Designing a minibinder against a 2Fe-2S ferredoxin-type protein

The target is a 2Fe-2S ferredoxin-type domain-containing protein from Bilateria.

Target sequence: MRSGTVERRVVPGADNKVTVHFVNRDGEKITVKGSPGDSLLDVVINEDLDFDGFGACEGTLACSTCHLIFDEDVYKQLGPVTDEEMDMLDLAYGLTDTSRLGCQICLTKSMDGMVARVPESVADIRQSKDGSS

Starting binder sequence: PPSIKKELLKLEEKDKQAILDFLRETGINATFEEFIDFMEKMEENRDYILYYIRNGYWEDLVKNFGLGFKRYLERKRRQ

Every structure and every effect on binding described here is a computer prediction, not a measurement.

Q: Do the binder swaps F38->Y and E44->L compromise recognition of the target?

A: Yes, predicted recognition is severely compromised. In helix 3, F38 rests against target D90 and L91; tyrosine keeps the L91 contact and hydrogen-bonds to the D90 backbone. Loop residue E44 hydrogen-bonds to the side chain and backbone of target S64, whereas leucine only touches target C63. Losing those bonds may hurt, but neither swap can be blamed alone. The starting binder remains the parent sequence.

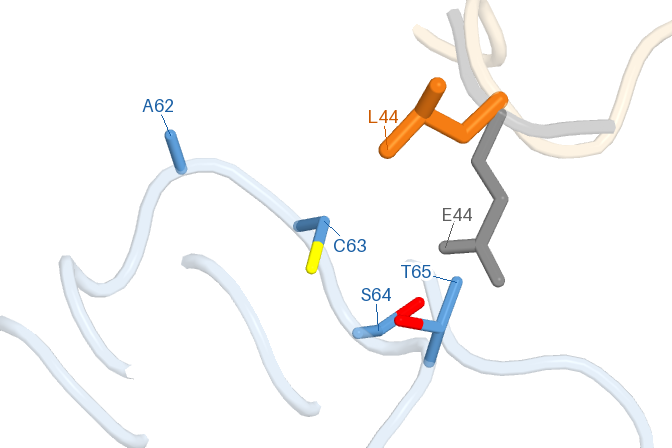
E44->L near target C63, S64 and T65, with the old side chain gray, the new one orange and target residues blue. Dashes in these pictures mark polar contacts in a single prediction; only those that persist from model to model count as bonds in the text.

Q: Is binding to the target diminished in the Y52->D design?

A: No, predicted binding is about the same. Y52, in helix 4, only grazes target I125, so there is little to lose. Aspartate forms a salt bridge with target K129, but such pairs often add little when exposed to water. The swap is not kept.

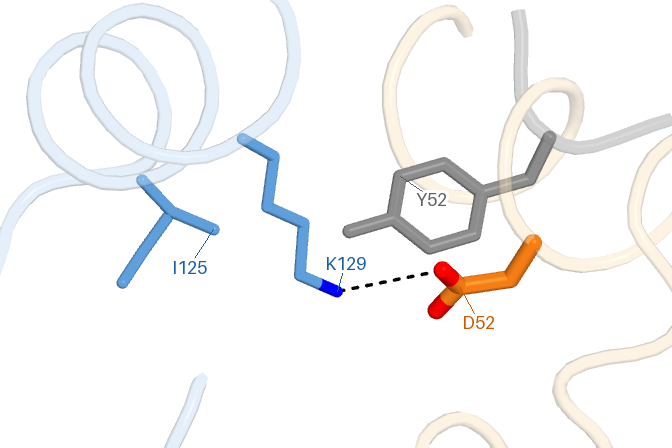
Y52->D with target I125 and K129.

Q: Does L67->E damage binding to the target?

A: It does; predicted binding suffers badly. L67, in helix 5, lies against target L95 and T96. With glutamate, no reliable binding pose emerges, so its contacts are unknown. A charged group is plausibly a poor substitute for leucine's nonpolar surface here.

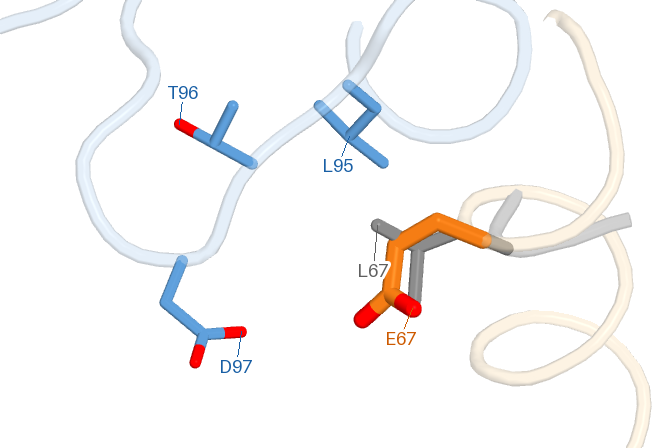
L67->E with target L95, T96 and D97.

Q: Would replacing the parent sequence with the L67->R design improve our hit?

A: No, it is a predicted setback. Arginine still lies against target L95 and T96, adding a hydrogen bond to the L95 backbone and a salt bridge with target D97. However, binder N45 loses its bond to the target L91 backbone. The new polar contacts apparently do not make up for replacing leucine.

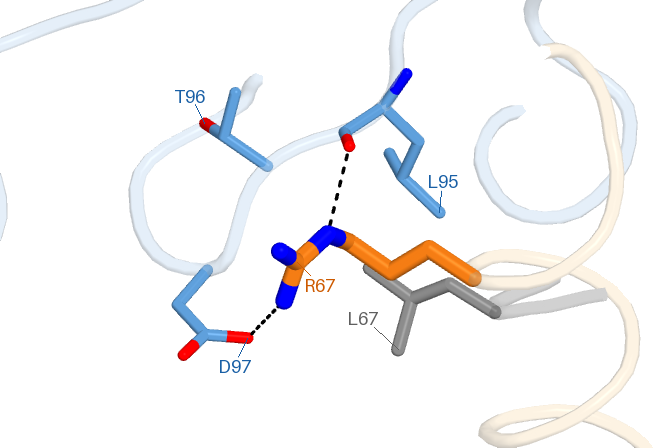
L67->R with target L95, T96 and D97.

Q: Do M42->A and Y72->R compromise recognition of the target?

A: No, predicted recognition improves. Loop position 42 touches target L91 as either methionine or alanine. In helix 5, Y72 only brushes target D90, while arginine lies along target D87, D90 and L91 and hydrogen-bonds to the D87 backbone. Binder Y48 also gains a bond to the target V122 backbone. Arginine suits this acidic patch, and alanine may ease the fit, but their contributions cannot be separated. Both swaps enter the parent sequence.

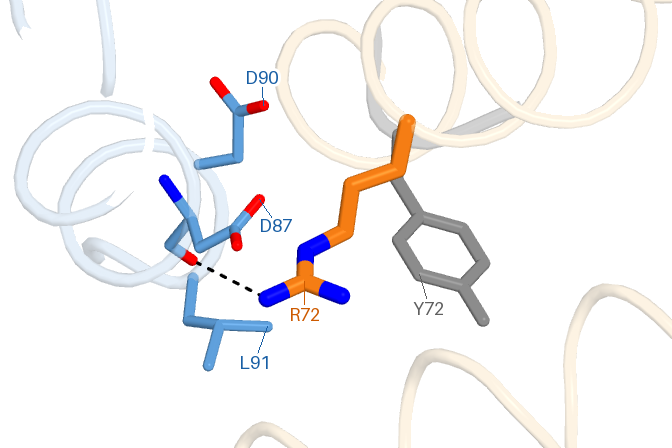
Y72->R with target D87, D90 and L91.

Q: Is binding diminished in the design with F38->Y and N45->L?

A: Yes, it is predicted to weaken. Tyrosine again trades packing against target D90 for a bond to its backbone. In the loop, N45 hydrogen-bonds to the target L91 backbone; leucine's side chain cannot, and it leans on target Y93 instead. Both designs containing Y38 fare poorly, but each carries another swap, so the cause stays open.

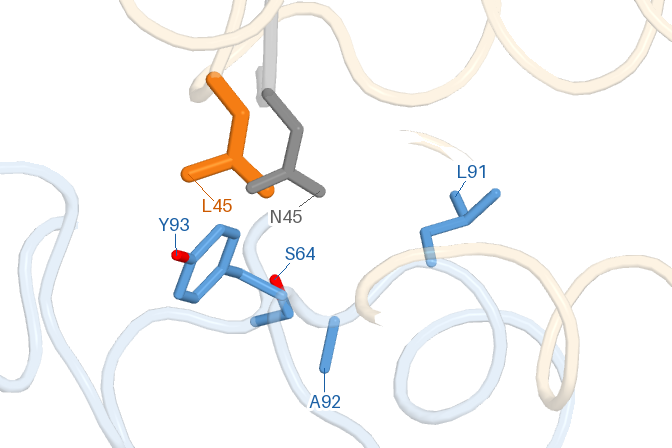
N45->L with target S64, L91, A92 and Y93.

Q: Does Y52->D damage binding in the updated parent sequence?

A: It doesn't; modelled binding is stable. Y52 now hydrogen-bonds to target Y93 and touches both Y93 and I125. Aspartate exchanges these contacts for the salt bridge with target K129, while binder N64 picks up a bond to Y93. Gains and losses seem to cancel, and Y52 stays.

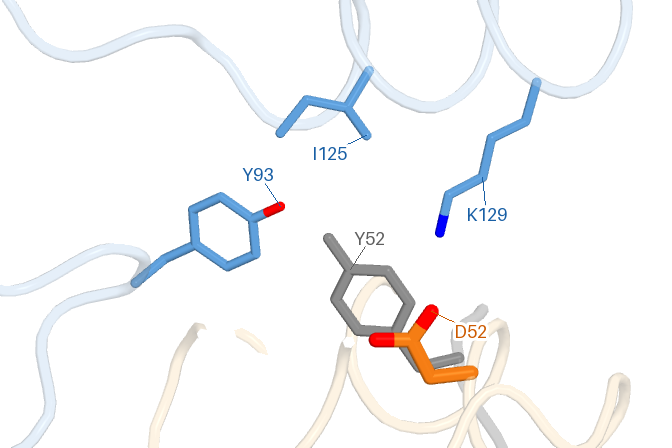
Y52->D with target Y93, I125 and K129.

Q: Would replacing the parent sequence with the R72->L design improve our hit?

A: No, it is predicted to be a lateral change. Leucine gives up the bond to the target D87 backbone and makes only glancing contact with target D90 and L91. Arginine's contacts therefore look dispensable, which cautions against crediting them for the earlier gain. R72 is retained.

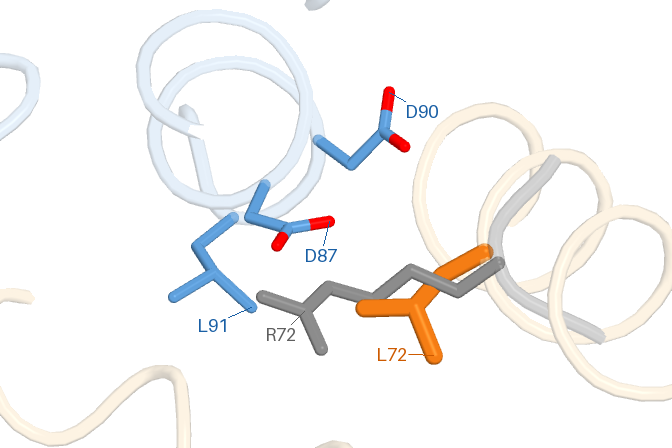
R72->L with target D87, D90 and L91.

Q: Does L67->N compromise recognition of the target?

A: Yes, computed recognition is compromised. Leucine covers target L95, T96 and D97 in this parent sequence, but asparagine scarcely reaches L95. Binder R72 also loses its packing against target D90 and L91. A small polar side chain probably leaves this patch poorly covered.

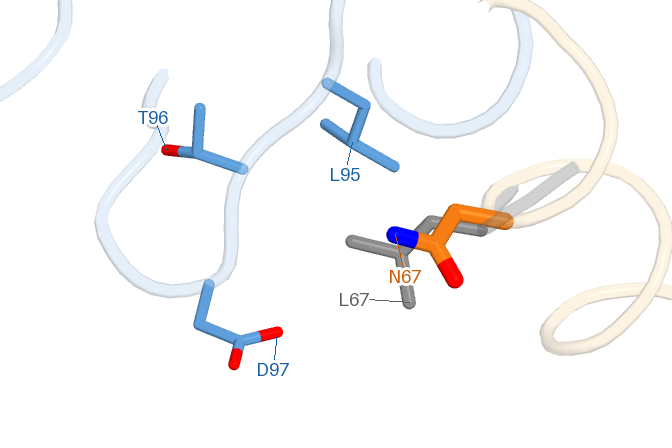
L67->N with target L95, T96 and D97.

Q: Is binding diminished in the design with E44->L and L67->M?

A: No, it is predicted to be essentially undiminished. L44 keeps contact with target C63 and loses the bonds to target S64, but binder N45 now bonds to that serine, perhaps compensating. Methionine, flexible and nonpolar, still covers target L95 and T96, though not D97. Glutamate at 44 thus seems replaceable in this setting. Neither swap is kept.

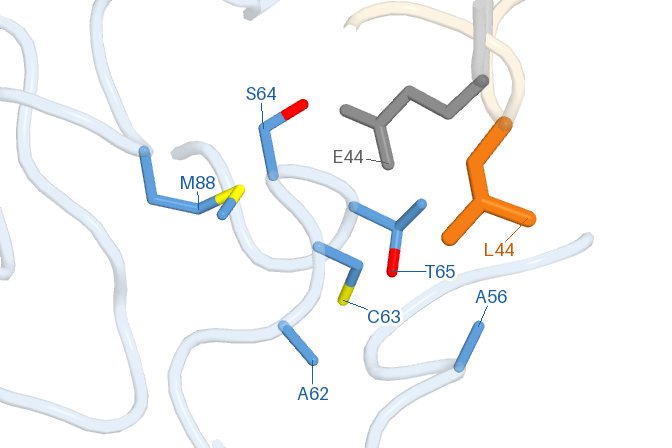
E44->L with nearby target residues including C63, S64 and T65.

Q: Do F38->D and Y57->H damage binding to the target?

A: They do; predicted binding suffers heavily. F38 sits against target D90 and L91, and loop residue Y57 against target K129. Neither replacement holds a lasting contact, and binder K41 also loses touch with target L91. Putting a negative charge beside target D90 while removing a nonpolar ring is a plausible cause, though the histidine may contribute.

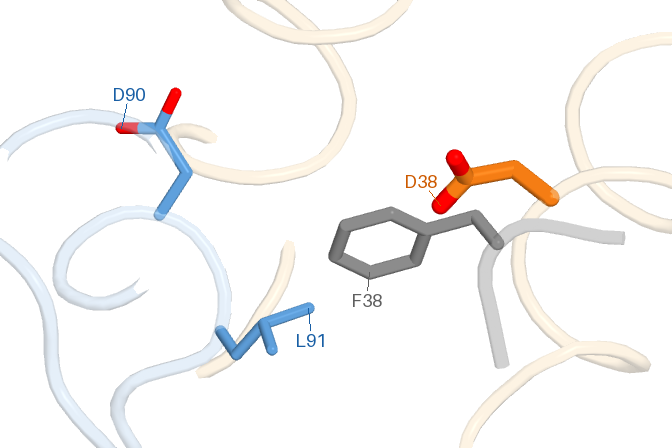
F38->D with target D90 and L91.

Q: Would replacing the parent sequence with the M39->I design improve our hit?

A: No, the prediction is about level. Position 39, in helix 3, has no consistent target contact with either nonpolar side chain. Binder R72 loses its packing against target D90 at no evident cost. M39 stays.

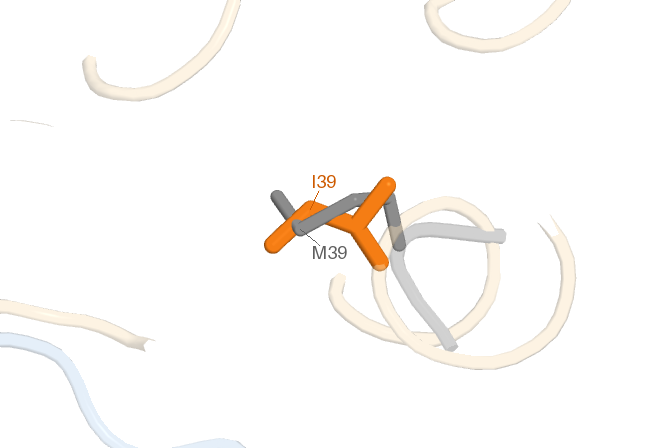
M39->I, with no target residue close enough to draw.

Q: Does L67->F compromise recognition of the target?

A: Yes, recognition is predicted to decline. Phenylalanine touches the same target residues as leucine, L95, T96 and D97, so those contacts do not explain the result. Binder R72 loses contact with target L91, and the rigid, bulkier ring may shift helix 5. Being nonpolar is apparently not enough here.

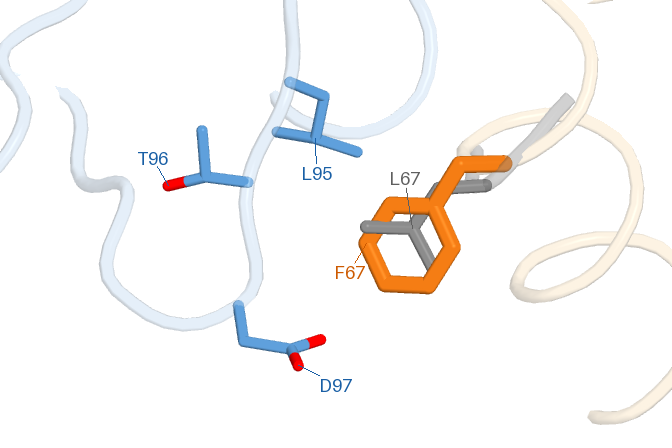
L67->F with target L95, T96 and D97.

Q: Is binding diminished in the Y48->I design?

A: No; predicted binding is enhanced. Y48, in helix 4, touches target Y93, S121 and V122 and hydrogen-bonds to the V122 backbone. Isoleucine loses that bond and the S121 contact, keeps Y93 and V122, and reaches target R126. A compact, branched side chain may fit this partly nonpolar surface better than a long ring. I48 joins the parent sequence.

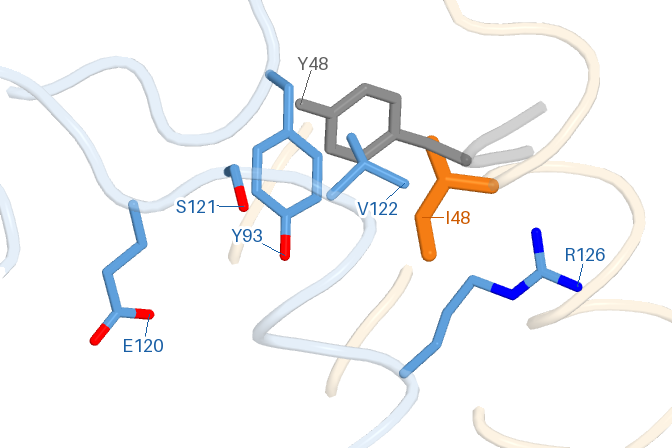
Y48->I with target Y93, E120, S121, V122 and R126.

Q: Does Y52->D damage binding with I48 in place?

A: It doesn't; predicted binding holds steady. Tyrosine's packing and hydrogen bond with target Y93 again give way to a salt bridge with target K129, and binder N64 again bonds to Y93. The two arrangements appear interchangeable, and Y52 remains.

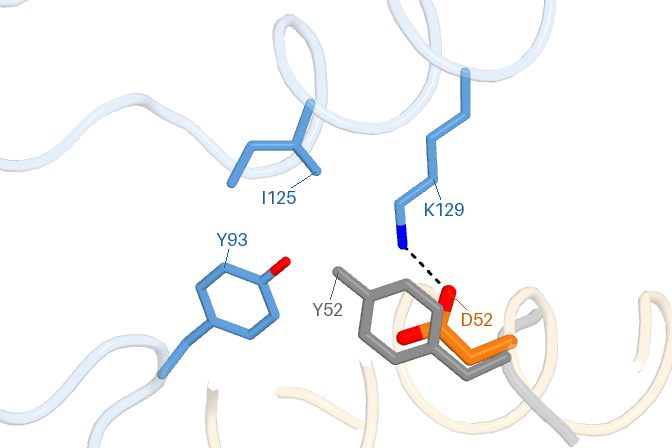
Y52->D with target Y93, I125 and K129.

Q: Would replacing the parent sequence with the D47->E design improve our hit?

A: No, the model shows a sideways move. D47, in helix 4, only skims target R126. The longer glutamate keeps the charge but finds no stable partner, suggesting that this position is peripheral. The swap is set aside.

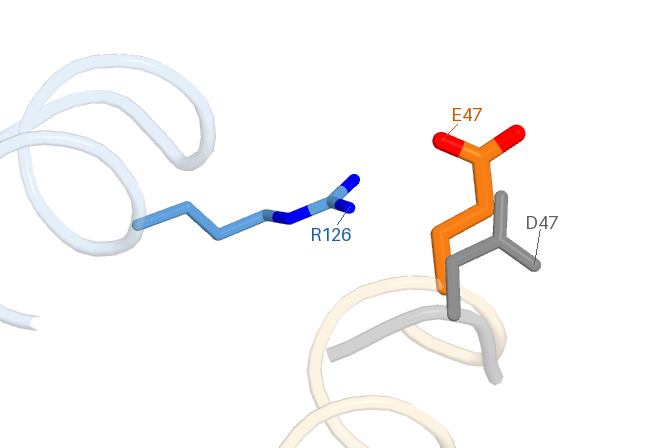
D47->E with target R126.

Q: Do E44->D and F65->P compromise recognition of the target?

A: Yes, predicted recognition falls sharply, and the binder has no dependable pose. In the parent sequence, E44 bonds to target S64 and F65 rests against target Y93. The shorter aspartate may not reach its partner, while proline removes an aromatic ring and may disrupt helix 5. The swaps cannot be judged separately, and both are dropped.

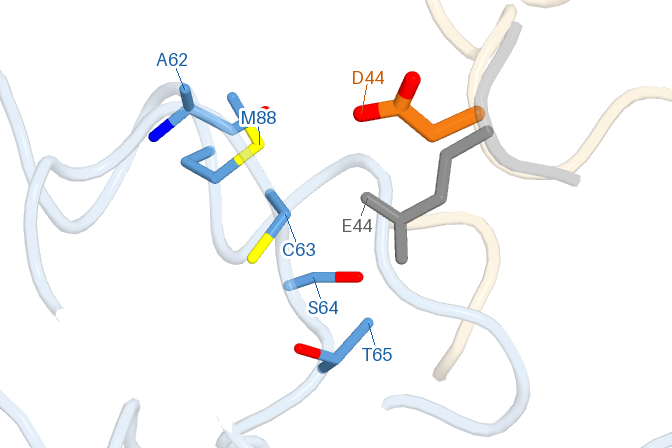
E44->D, laid onto the parent sequence's pose, near target C63, S64 and T65.

The best design overall carries M42->A, Y48->I and Y72->R. It is predicted to bind far better than the starting binder, with a confidently modelled interface.

Final binder sequence: PPSIKKELLKLEEKDKQAILDFLRETGINATFEEFIDFMEKAEENRDIILYYIRNGYWEDLVKNFGLGFKRRLERKRRQ

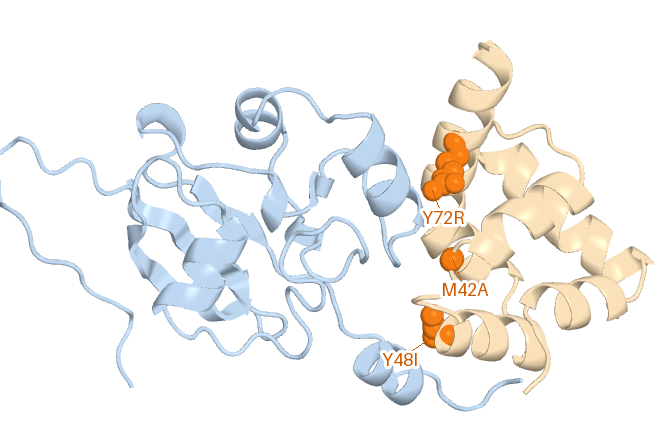
The final complex, with the target pale blue, the binder pale orange and side chains that differ from the start as orange spheres.

Q: What does this target want from a binder?

A: The predictions favor nonpolar cover for target L91, Y93, L95 and V122, bordered by polar contacts. Binder F38, K41 and A42 gather around target L91, and N45 bonds to its backbone. Binder I48 and F65 meet target Y93, with I48 also covering V122; isoleucine is favored over tyrosine at 48. Binder position 67 prefers a medium-sized aliphatic side chain against target L95 and T96: leucine, or possibly methionine.

Binder R71 and R75 supply positive charge to the acidic patch of target D87 and D90, and binder D60 pairs with target K129, although none of the three was varied. Binder E44 bonds to target S64, a role N45 may be able to take over. Binder positions 39, 47, 52 and 72 tolerate the alternatives tried in the final rounds at each site.

The predictions argue against charged, small polar or aromatic residues at binder position 67. Tyrosine or aspartate at 38, aspartate at 44, leucine at 45, histidine at 57 and proline at 65 also warrant caution, though each appears only in paired swaps. An added salt bridge or hydrogen bond does not by itself improve predicted binding; a well-fitting side chain appears to matter more.